The binder, a nanobody, covered a surface of a DUF600 family protein where helices lay beside a stretch of β-strand. Hydrophobic side chains filled the middle of this patch, and acidic loops bordered it. Every structure and every effect on binding described here came from computation rather than experiment.

Target sequence: MIPGQDTDLYQRIGEILASVMPARAQRISALATVGDDWSEVSFEFAGDDGKPAHFGFDQHPAQAAGDIGEALIELRKRMSADGSEPWSHCRFDMDRGGKFDLDFDYAPLDV

Starting nanobody: DVQLQASGGGSVQAGGSLRLSCVASQNIPFGVPMGWYRQVPGSQRERVALIVLDVPFYAGSVEGRFTISRDNAKNSIYLQMNNLKPEDSAVYYCRAQPGRDYWGQGTQVTVSS

Folding the sequences together gives this model.
């Protein structure tokens, strides 16, 4: 494992989230369920009033979900490469300033 | 099972520094996320720092002041806390996140103005 490679994945996810963060949103979250070679990614965000908002017509959320999913499949692989239990769910939060946070859940996958 | 022992808390004046240590009872694999959380009575625990594959993540309120580090040879993680503020006063807990959550006993940090 090379630290620079792991940093590249986190930076890539942050850049993708920035590309789909609506102009009025103060925070965006990617919520993911990830297996060995598949992922399901959805987005949540909050505006000034906390109400759900929608992506703009010039944003590409389906492509962003796919690209984040690929990065998360690789991250999960790296985190379990030493025999550690793989996580199944991930939440990636980012604020408007680009400050982000990450959380994992190890609940079993239903497949 | 893994047991975690947190230490290094204490009382300091605002602007001071403390270093928290968390020692695991056995080797923690590199892929296991480890972190520091804190709790003020009556509130939920909040994450202060997380380290994933040697990449650190920090809460906004502590960024630039706190540094998480990991020493695999000593089965330990650390939290260097600089420029402490009264709002940093809390019980600090360490956590290892394999398939089961493991939490250390808390260590009290008290920052006086």
């Amino acid at each position: 494992m090379i630290p620079g490679q792991d940093t590249d994945l986190y930076q890539r996810i942050g850049e993708i989230l920035a590309s789909v963060m609506p102009a009025r949103a103060q925070r965006i979250s990617a919520l993911a369920t990830v297996g060995d070679d598949w992922s399901e990614v959805s987005f949540e965000f909050a505006g000034d009033d906390g109400k759900p908002a929608h992506f703009g017509f010039d944003q590409h959320p389906a492509q962003a979900a796919g690209d984040i999913g690929e990065a998360l499949i690789e991250l999960r692989k790296r985190m379990s490469a030493d025999g550690s239990e793989p996580w199944s769910h991930c939440r990636f939060d980012m604020d408007r300033g680009g400050k982000f946070d990450l959380d994992f859940d190890y609940a079993p996958l239903d497949v | 099972d893994v047991q975690l022992q947190a230490s290094g808390g204490g009382s300091v004046q605002a602007g001071g520094s403390l270093r928290l240590s968390c020692v695991a009872s056995q080797n923690i694999p590199f892929g296991v996320p480890m972190g520091w959380y804190r709790q003020v009575p009556g509130s939920q625990r909040e994450r202060v720092a997380l380290i994933v594959l040697d990449v650190p993540f920090y809460a906004g309120s502590v960024e630039g002041r706190f540094t998480i580090s990991r020493d695999n040879a000593k089965n330990s993680i650390y939290l260097q806390m600089n420029n402490l503020k009264p709002e940093d006063s809390a019980v600090y807990y360490c956590r290892a996140q394999p398939g089961r959550d493991y939490w250390g006993q808390g260590t009290q940090v008290t920052v006086s103005s």

Numbering is sequential along each chain, not by an antibody scheme, and residues belong to the binder unless marked as the target's.

At the start, the CDR1 backbone at F30 and G31 hydrogen-bonded to target D82, and P33 rested on target M79 and F104. In CDR2, L50, V52, L53, V55 and F57 spread over a patch that included target Y10, M79, F100, L102 and F104. Framework residues R47 and E63 formed salt bridges with target D101 and K99, respectively, while Q97 in CDR3 reached target F104 and Y106.

## Mutant 1

When G31H, L53E and R100S were introduced into the starting design, predicted binding declined sharply, and the mutations were dropped. G31 had bonded to target D82, L53 had lain against target D6, R78 and M79, and R100 had lacked a steady partner. The mutant could not be placed reliably, so its contacts were unknown. Crowding at position 31 or a carboxylate near target D6 could have been responsible.

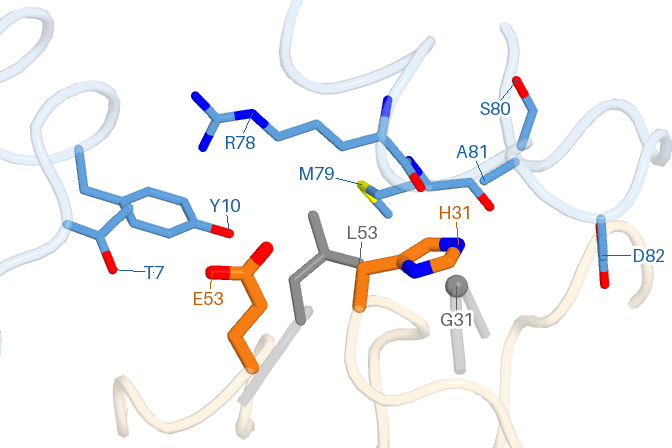
G31H and L53E near target R78, M79 and D82, with old side chains in gray, new ones in orange and target residues in blue. In every panel, a dashed line is a polar contact in that particular model; the discussion ignores those that don't recur across predictions.

## Mutant 2

For V52L with A59G, the prediction was that binding went down, so the starting design stayed. L52 kept the valine's contacts with target Y10, M79 and F104, and position 59 only grazed target K99 either way. V55, however, lost touch with target D6. The longer leucine may have nudged CDR2, or the glycine may have loosened it.

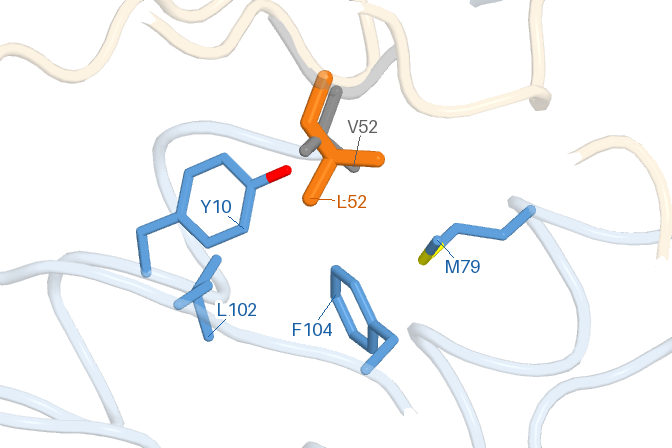
V52L among target Y10, M79, L102 and F104.

## Mutant 3

With L53F and V55F, the binder was computed to outperform the starting design and became the running best. F53 kept the leucine's partners and added target Q5. F55 left target D6 and lay against target Y10 and F100, an aromatic pair that plausibly suited a ring better than a short valine.

Elsewhere, F57 gained target D101, L50 moved from target L102 to F104, and P29 settled against target D82 as both CDR1 backbone bonds to that residue disappeared. Neither mutation could be credited alone.

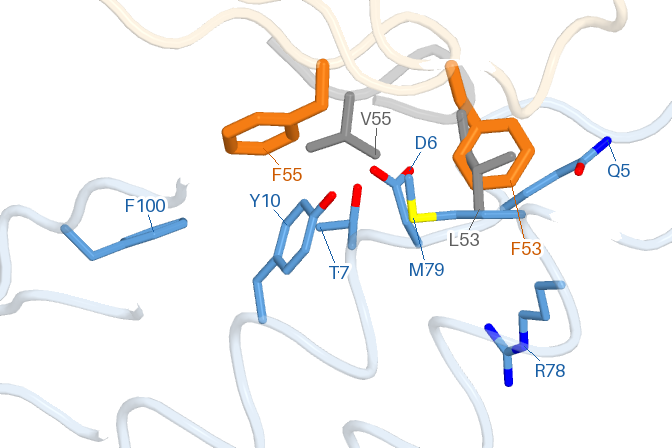
L53F and V55F with target Q5, D6, Y10, M79 and F100.

## Mutant 4

The mutant carrying P29R and R95D was expected to come out far behind the running best and was set aside. P29 had touched target D82, whereas R95 in CDR3 had made no consistent contact. No dependable complex emerged to explain the loss. An arginine near the target's acidic loop looked reasonable by charge, but either mutation might have altered the shape of its own loop.

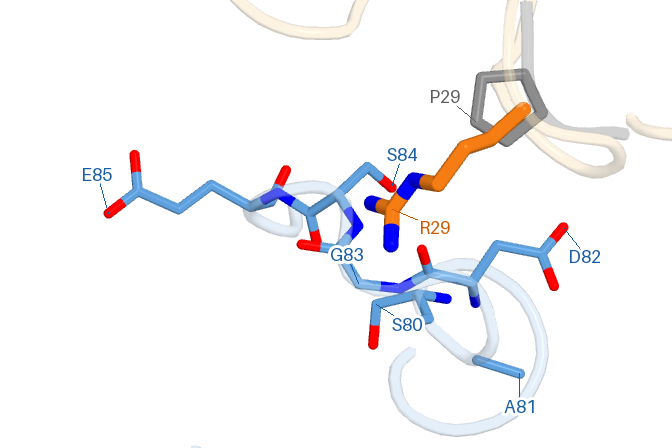
P29R, overlaid on the earlier design's pose, beside target D82, S84 and E85.

## Mutant 5

P29I, F57I and R100S together appeared highly detrimental to predicted binding and were not kept. F57 had spanned target Y10, F100, D101 and L102, while P29 had met target D82 and R100 had only brushed target Y106. The mutant's binding position was uncertain. Losing the broad ring at 57 was a likely cause, though the other mutations could have contributed.

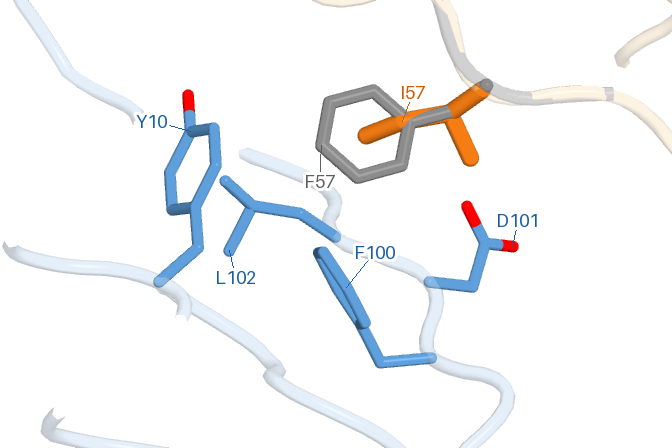
F57I, overlaid on the earlier design's pose, with target Y10, F100, D101 and L102.

## Mutant 6

When F53K and F57H entered the running best, modelled binding fell steeply, and both were discarded. The two CDR2 phenylalanines had covered target R78 and M79 on one side and target Y10, F100 and L102 on the other. No convincing bound arrangement remained. Lysine may have brought its charge too near target R78, and histidine offered a smaller, more polar ring to a largely hydrophobic patch.

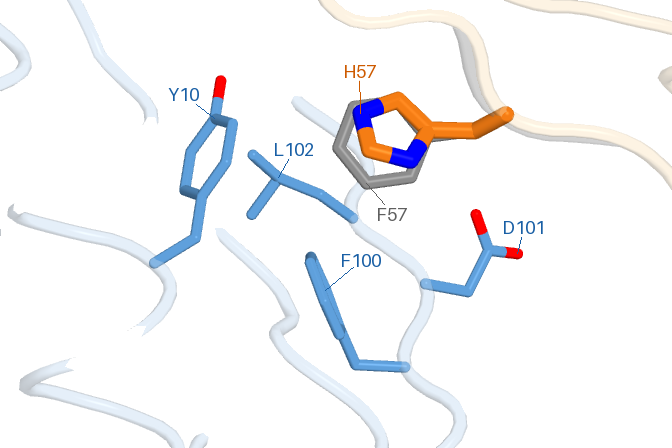
F57H, superimposed on the earlier design's pose, near target Y10, F100 and L102.

## Mutant 7

For F30Y, F53L and Q97F, the computed call was that binding went up, and all three were carried forward. The backbones of Y30 and G31 bonded to target D82, restoring the original CDR1 attachment. Position 53, back to leucine, kept target D6 and M79 but released target Q5 and R78, so a ring there was evidently dispensable.

F97 gave up the glutamine's backbone bond to target Y106 but still lay against that residue, now joined by P98. The Y58 backbone bonded to target K99, while P29 and L50 eased away from target D82 and F104, respectively. The recovered bonds and a more hydrophobic CDR3 contact were both plausible sources of the gain.

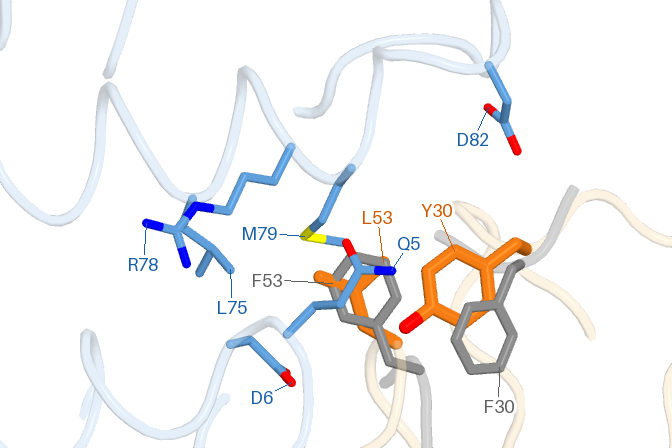
F53L and F30Y with target Q5, D6, R78, M79 and D82.

## Mutant 8

Assessed with V32A, L53Y and D54K, the binder was predicted to underperform the running best by a wide margin, and nothing was retained. V32 had skimmed target S84, L53 had touched target D6 and M79, and D54 had rested on target G4. Without a trustworthy complex, the cause stayed open. A lysine near target D6 might have seemed attractive, but it did not rescue this combination.

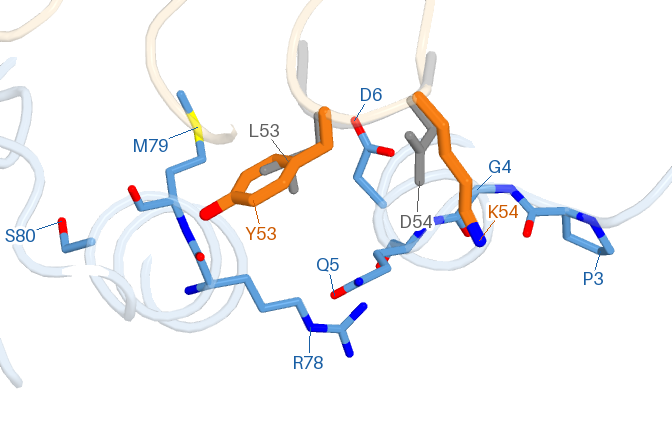
D54K and L53Y, overlaid on the earlier design's pose, near target G4, Q5, D6 and M79.

## Mutant 9

P29T with F57V was expected to finish far behind the running best and went no further. P29 had been only marginally in contact with target D82 and S84, but F57 had covered target Y10 and the target strand from F100 to L102. The mutant had no well-defined placement. As with isoleucine earlier, a β-branched side chain probably could not fill the space of the ring, although P29 changed both times too.

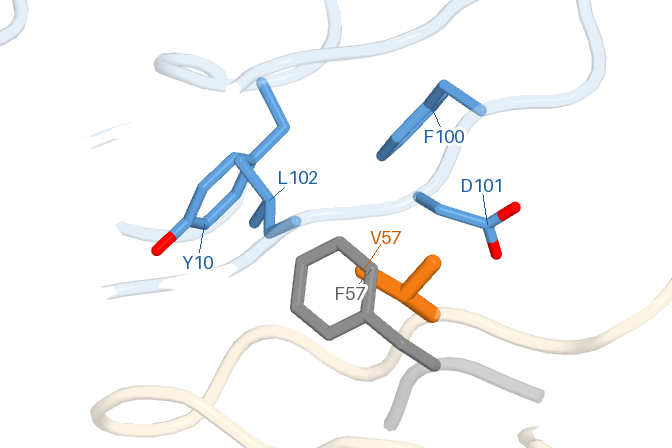
F57V facing target Y10, F100, D101 and L102.

## Mutant 10

P29I and V32Y appeared strongly detrimental to computed binding and were rejected. Both CDR1 positions had previously just grazed the target. Now I29 pressed against target D82 and S84, while Y32 reached target S84, E85 and Y106 and hydrogen-bonded to the backbone of target E85. These added contacts did not explain the decline. Loop strain or the cost of stripping water from acidic groups may have outweighed them.

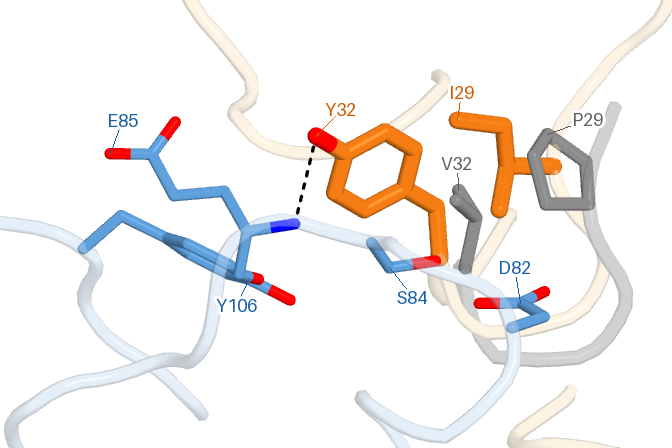
V32Y and P29I beside target D82, S84, E85 and Y106.

## Mutant 11

When Y58T and F97L were introduced, predicted binding improved, and this mutant became the running best. T58 kept the backbone bond to target K99, which needed no particular side chain, and L97 lay on target Y106 as the phenylalanine had.

The new contacts arose elsewhere. R100 formed a salt bridge with target E85, and the D54 backbone bonded to target D6, although this brought two negative charges close. The smaller side chains may have let the loops settle differently, but their separate effects were not resolved.

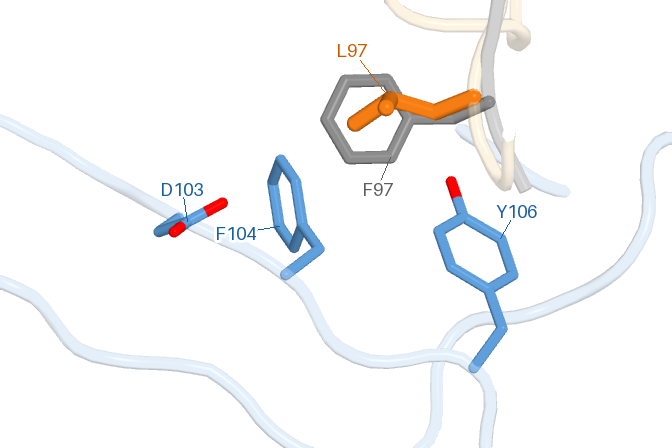
F97L with target D103, F104 and Y106.

## Mutant 12

For G31V with V32Y, the call was that modelled binding went far down, and the running best stood. G31 had bonded through its backbone to target D82, with V32 lightly touching target S84. No reliable geometry was found for the mutant. Valine may have disfavored a backbone shape open to glycine, but V32Y had also been part of an earlier large loss.

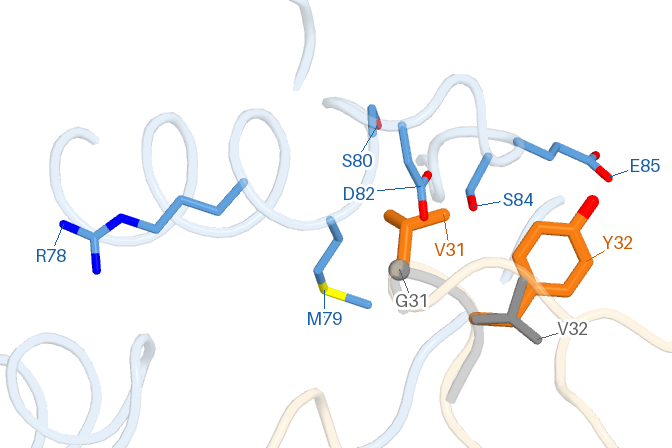
G31V and V32Y, superimposed on the earlier design's pose, near target M79, D82, S84 and E85.

## Mutant 13

With G31S and L97Y, the binder was computed to fall well short of the running best, and neither was adopted. S31 hydrogen-bonded to target D82, S84 and the backbone of target M79. Y97 kept target Y106, added target F104 and bonded to target D103. Against those gains, the backbone bonds from Y30 to target D82 and from D54 to target D6 vanished. The new polar contacts may have come at the price of a poorer fit in the neighboring loops.

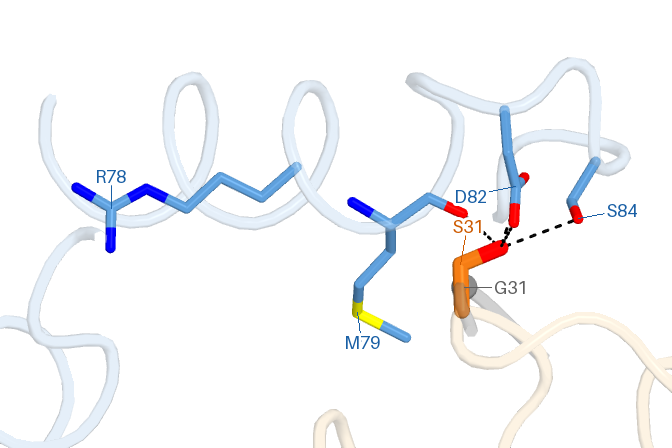
G31S among target R78, M79, D82 and S84.

## Mutant 14

G31T with L50R was predicted to trail the running best by a long way and was left behind. T31 touched target M79 and bonded to target D82 and S84. R50 replaced a glancing hydrophobic contact with a salt bridge to target D103 and a bond to the backbone of target L102. P29 and V52 also gained contacts, yet Y30 and D54 again lost their backbone bonds. That repetition suggested that even a small side chain at 31 changed how the binder sat.

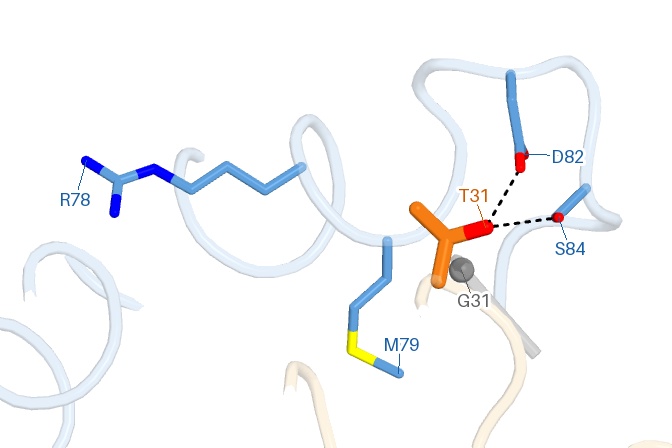
G31T beside target R78, M79, D82 and S84.

## Mutant 15

P29K and F55Q appeared detrimental to predicted binding and were not carried forward. K29 made firmer contact with target D82 than proline had, but formed no salt bridge. Q55 held on to target Y10 while losing target T7 and F100, and neighboring D54 lost its contact with target G4 and its bond to target D6. This was consistent with the phenylalanine bridging the target's helix and strand and steadying CDR2.

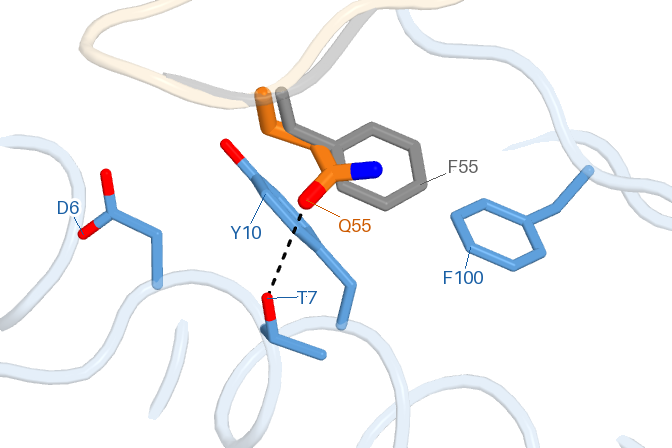
F55Q with target D6, T7, Y10 and F100.

## Mutant 16

When G31E, L53R and F55Y were put into the running best, computed binding dropped heavily, so they were abandoned. No credible complex showed what replaced the old contacts. By inference, E31 could have repelled target D82, and R53 would have put a charge where leucine had covered target M79. Y55 added a hydroxyl where phenylalanine had fitted against target T7, Y10 and F100.

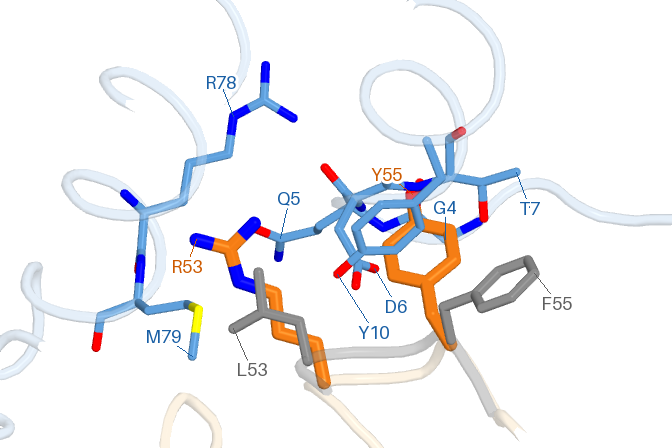
L53R and F55Y, overlaid on the earlier design's pose, near target D6, T7, Y10, R78 and M79.

## Mutant 17

For V52L, D54Y and F55Y, the prediction was that binding went sharply down, leaving the running best unchanged. V52 had sat on target M79 and F104, D54 along target G4 to D6, and F55 on target T7, Y10 and F100. The mutant's placement was too uncertain to read. All three mutations added bulk to CDR2, making crowding plausible, and V52L and F55Y had each featured in a previous loss.

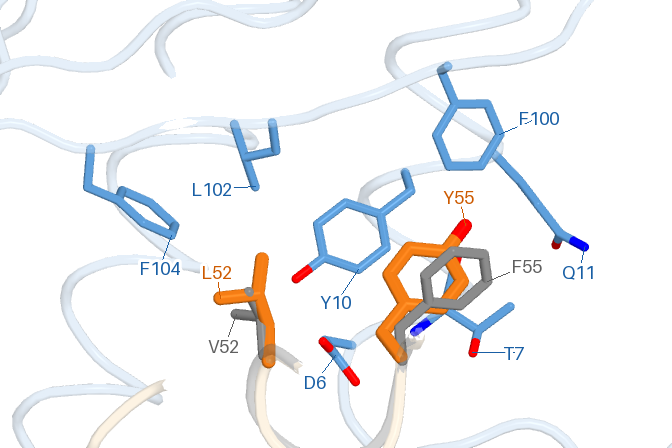
V52L and F55Y, superimposed on the earlier design's pose, with target T7, Y10, F100 and F104.

## Mutant 18

Assessed with Y30S and L97R, the binder was predicted to perform far below the running best, and both were dropped. R97 stayed against target Y106 and added a backbone bond to it, while P29 and V52 picked up contacts. S30, however, made no lasting contact, G31 lost its bond to target D82, and D54 lost its hold on target G4 and D6. A large residue at 30 may have supported the CDR1 shape, although the arginine could have shared the blame.

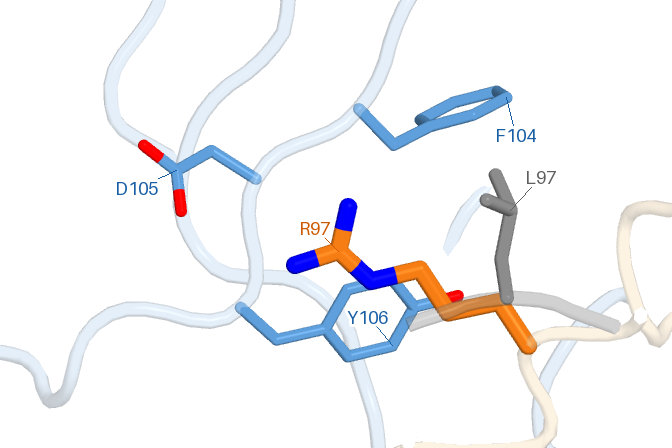
L97R beside target F104, D105 and Y106.

## What the predictions favored

The best design overall was mutant 11, predicted to bind far better than the start and with a confidently modelled interface. Its net mutations were F30Y, V55F, Y58T and Q97L.

Final nanobody: DVQLQASGGGSVQAGGSLRLSCVASQNIPYGVPMGWYRQVPGSQRERVALIVLDFPFTAGSVEGRFTISRDNAKNSIYLQMNNLKPEDSAVYYCRALPGRDYWGQGTQVTVSS

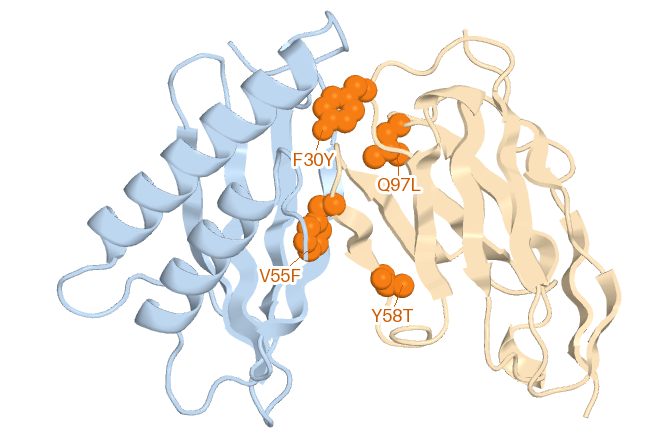
The whole final complex, with the target in pale blue, the binder in pale orange and side chains that differ from the start as orange spheres.

The predictions favored a hydrophobic center, with P33 and V52 on target M79 and F104, leucine or phenylalanine at 53 over target M79, and phenylalanines at 55 and 57 against target Y10 and F100. In CDR3, L97 and P98 covered target Y106. In CDR1, an aromatic residue at 30 and glycine at 31 were preferred, and in the best design both backbones bonded to target D82.

Polar contacts surrounded that center. R47 paired with target D101 and D103, E63 with target K99, and R100 with target E85, although R47 and E63 were never varied. The backbones of D54 and T58 bonded to target D6 and K99, respectively.

The predictions disfavored mutants with a side chain at 31, a replacement for P29 or V32, extra bulk at 52 or 54, a charge at 53, a more polar residue at 55, or a smaller one at 57. Because mutations always came in groups, each of these preferences remained an inference. Extra contacts with the target's acidic loop did not by themselves mean better predicted binding, particularly when existing backbone bonds were lost in exchange.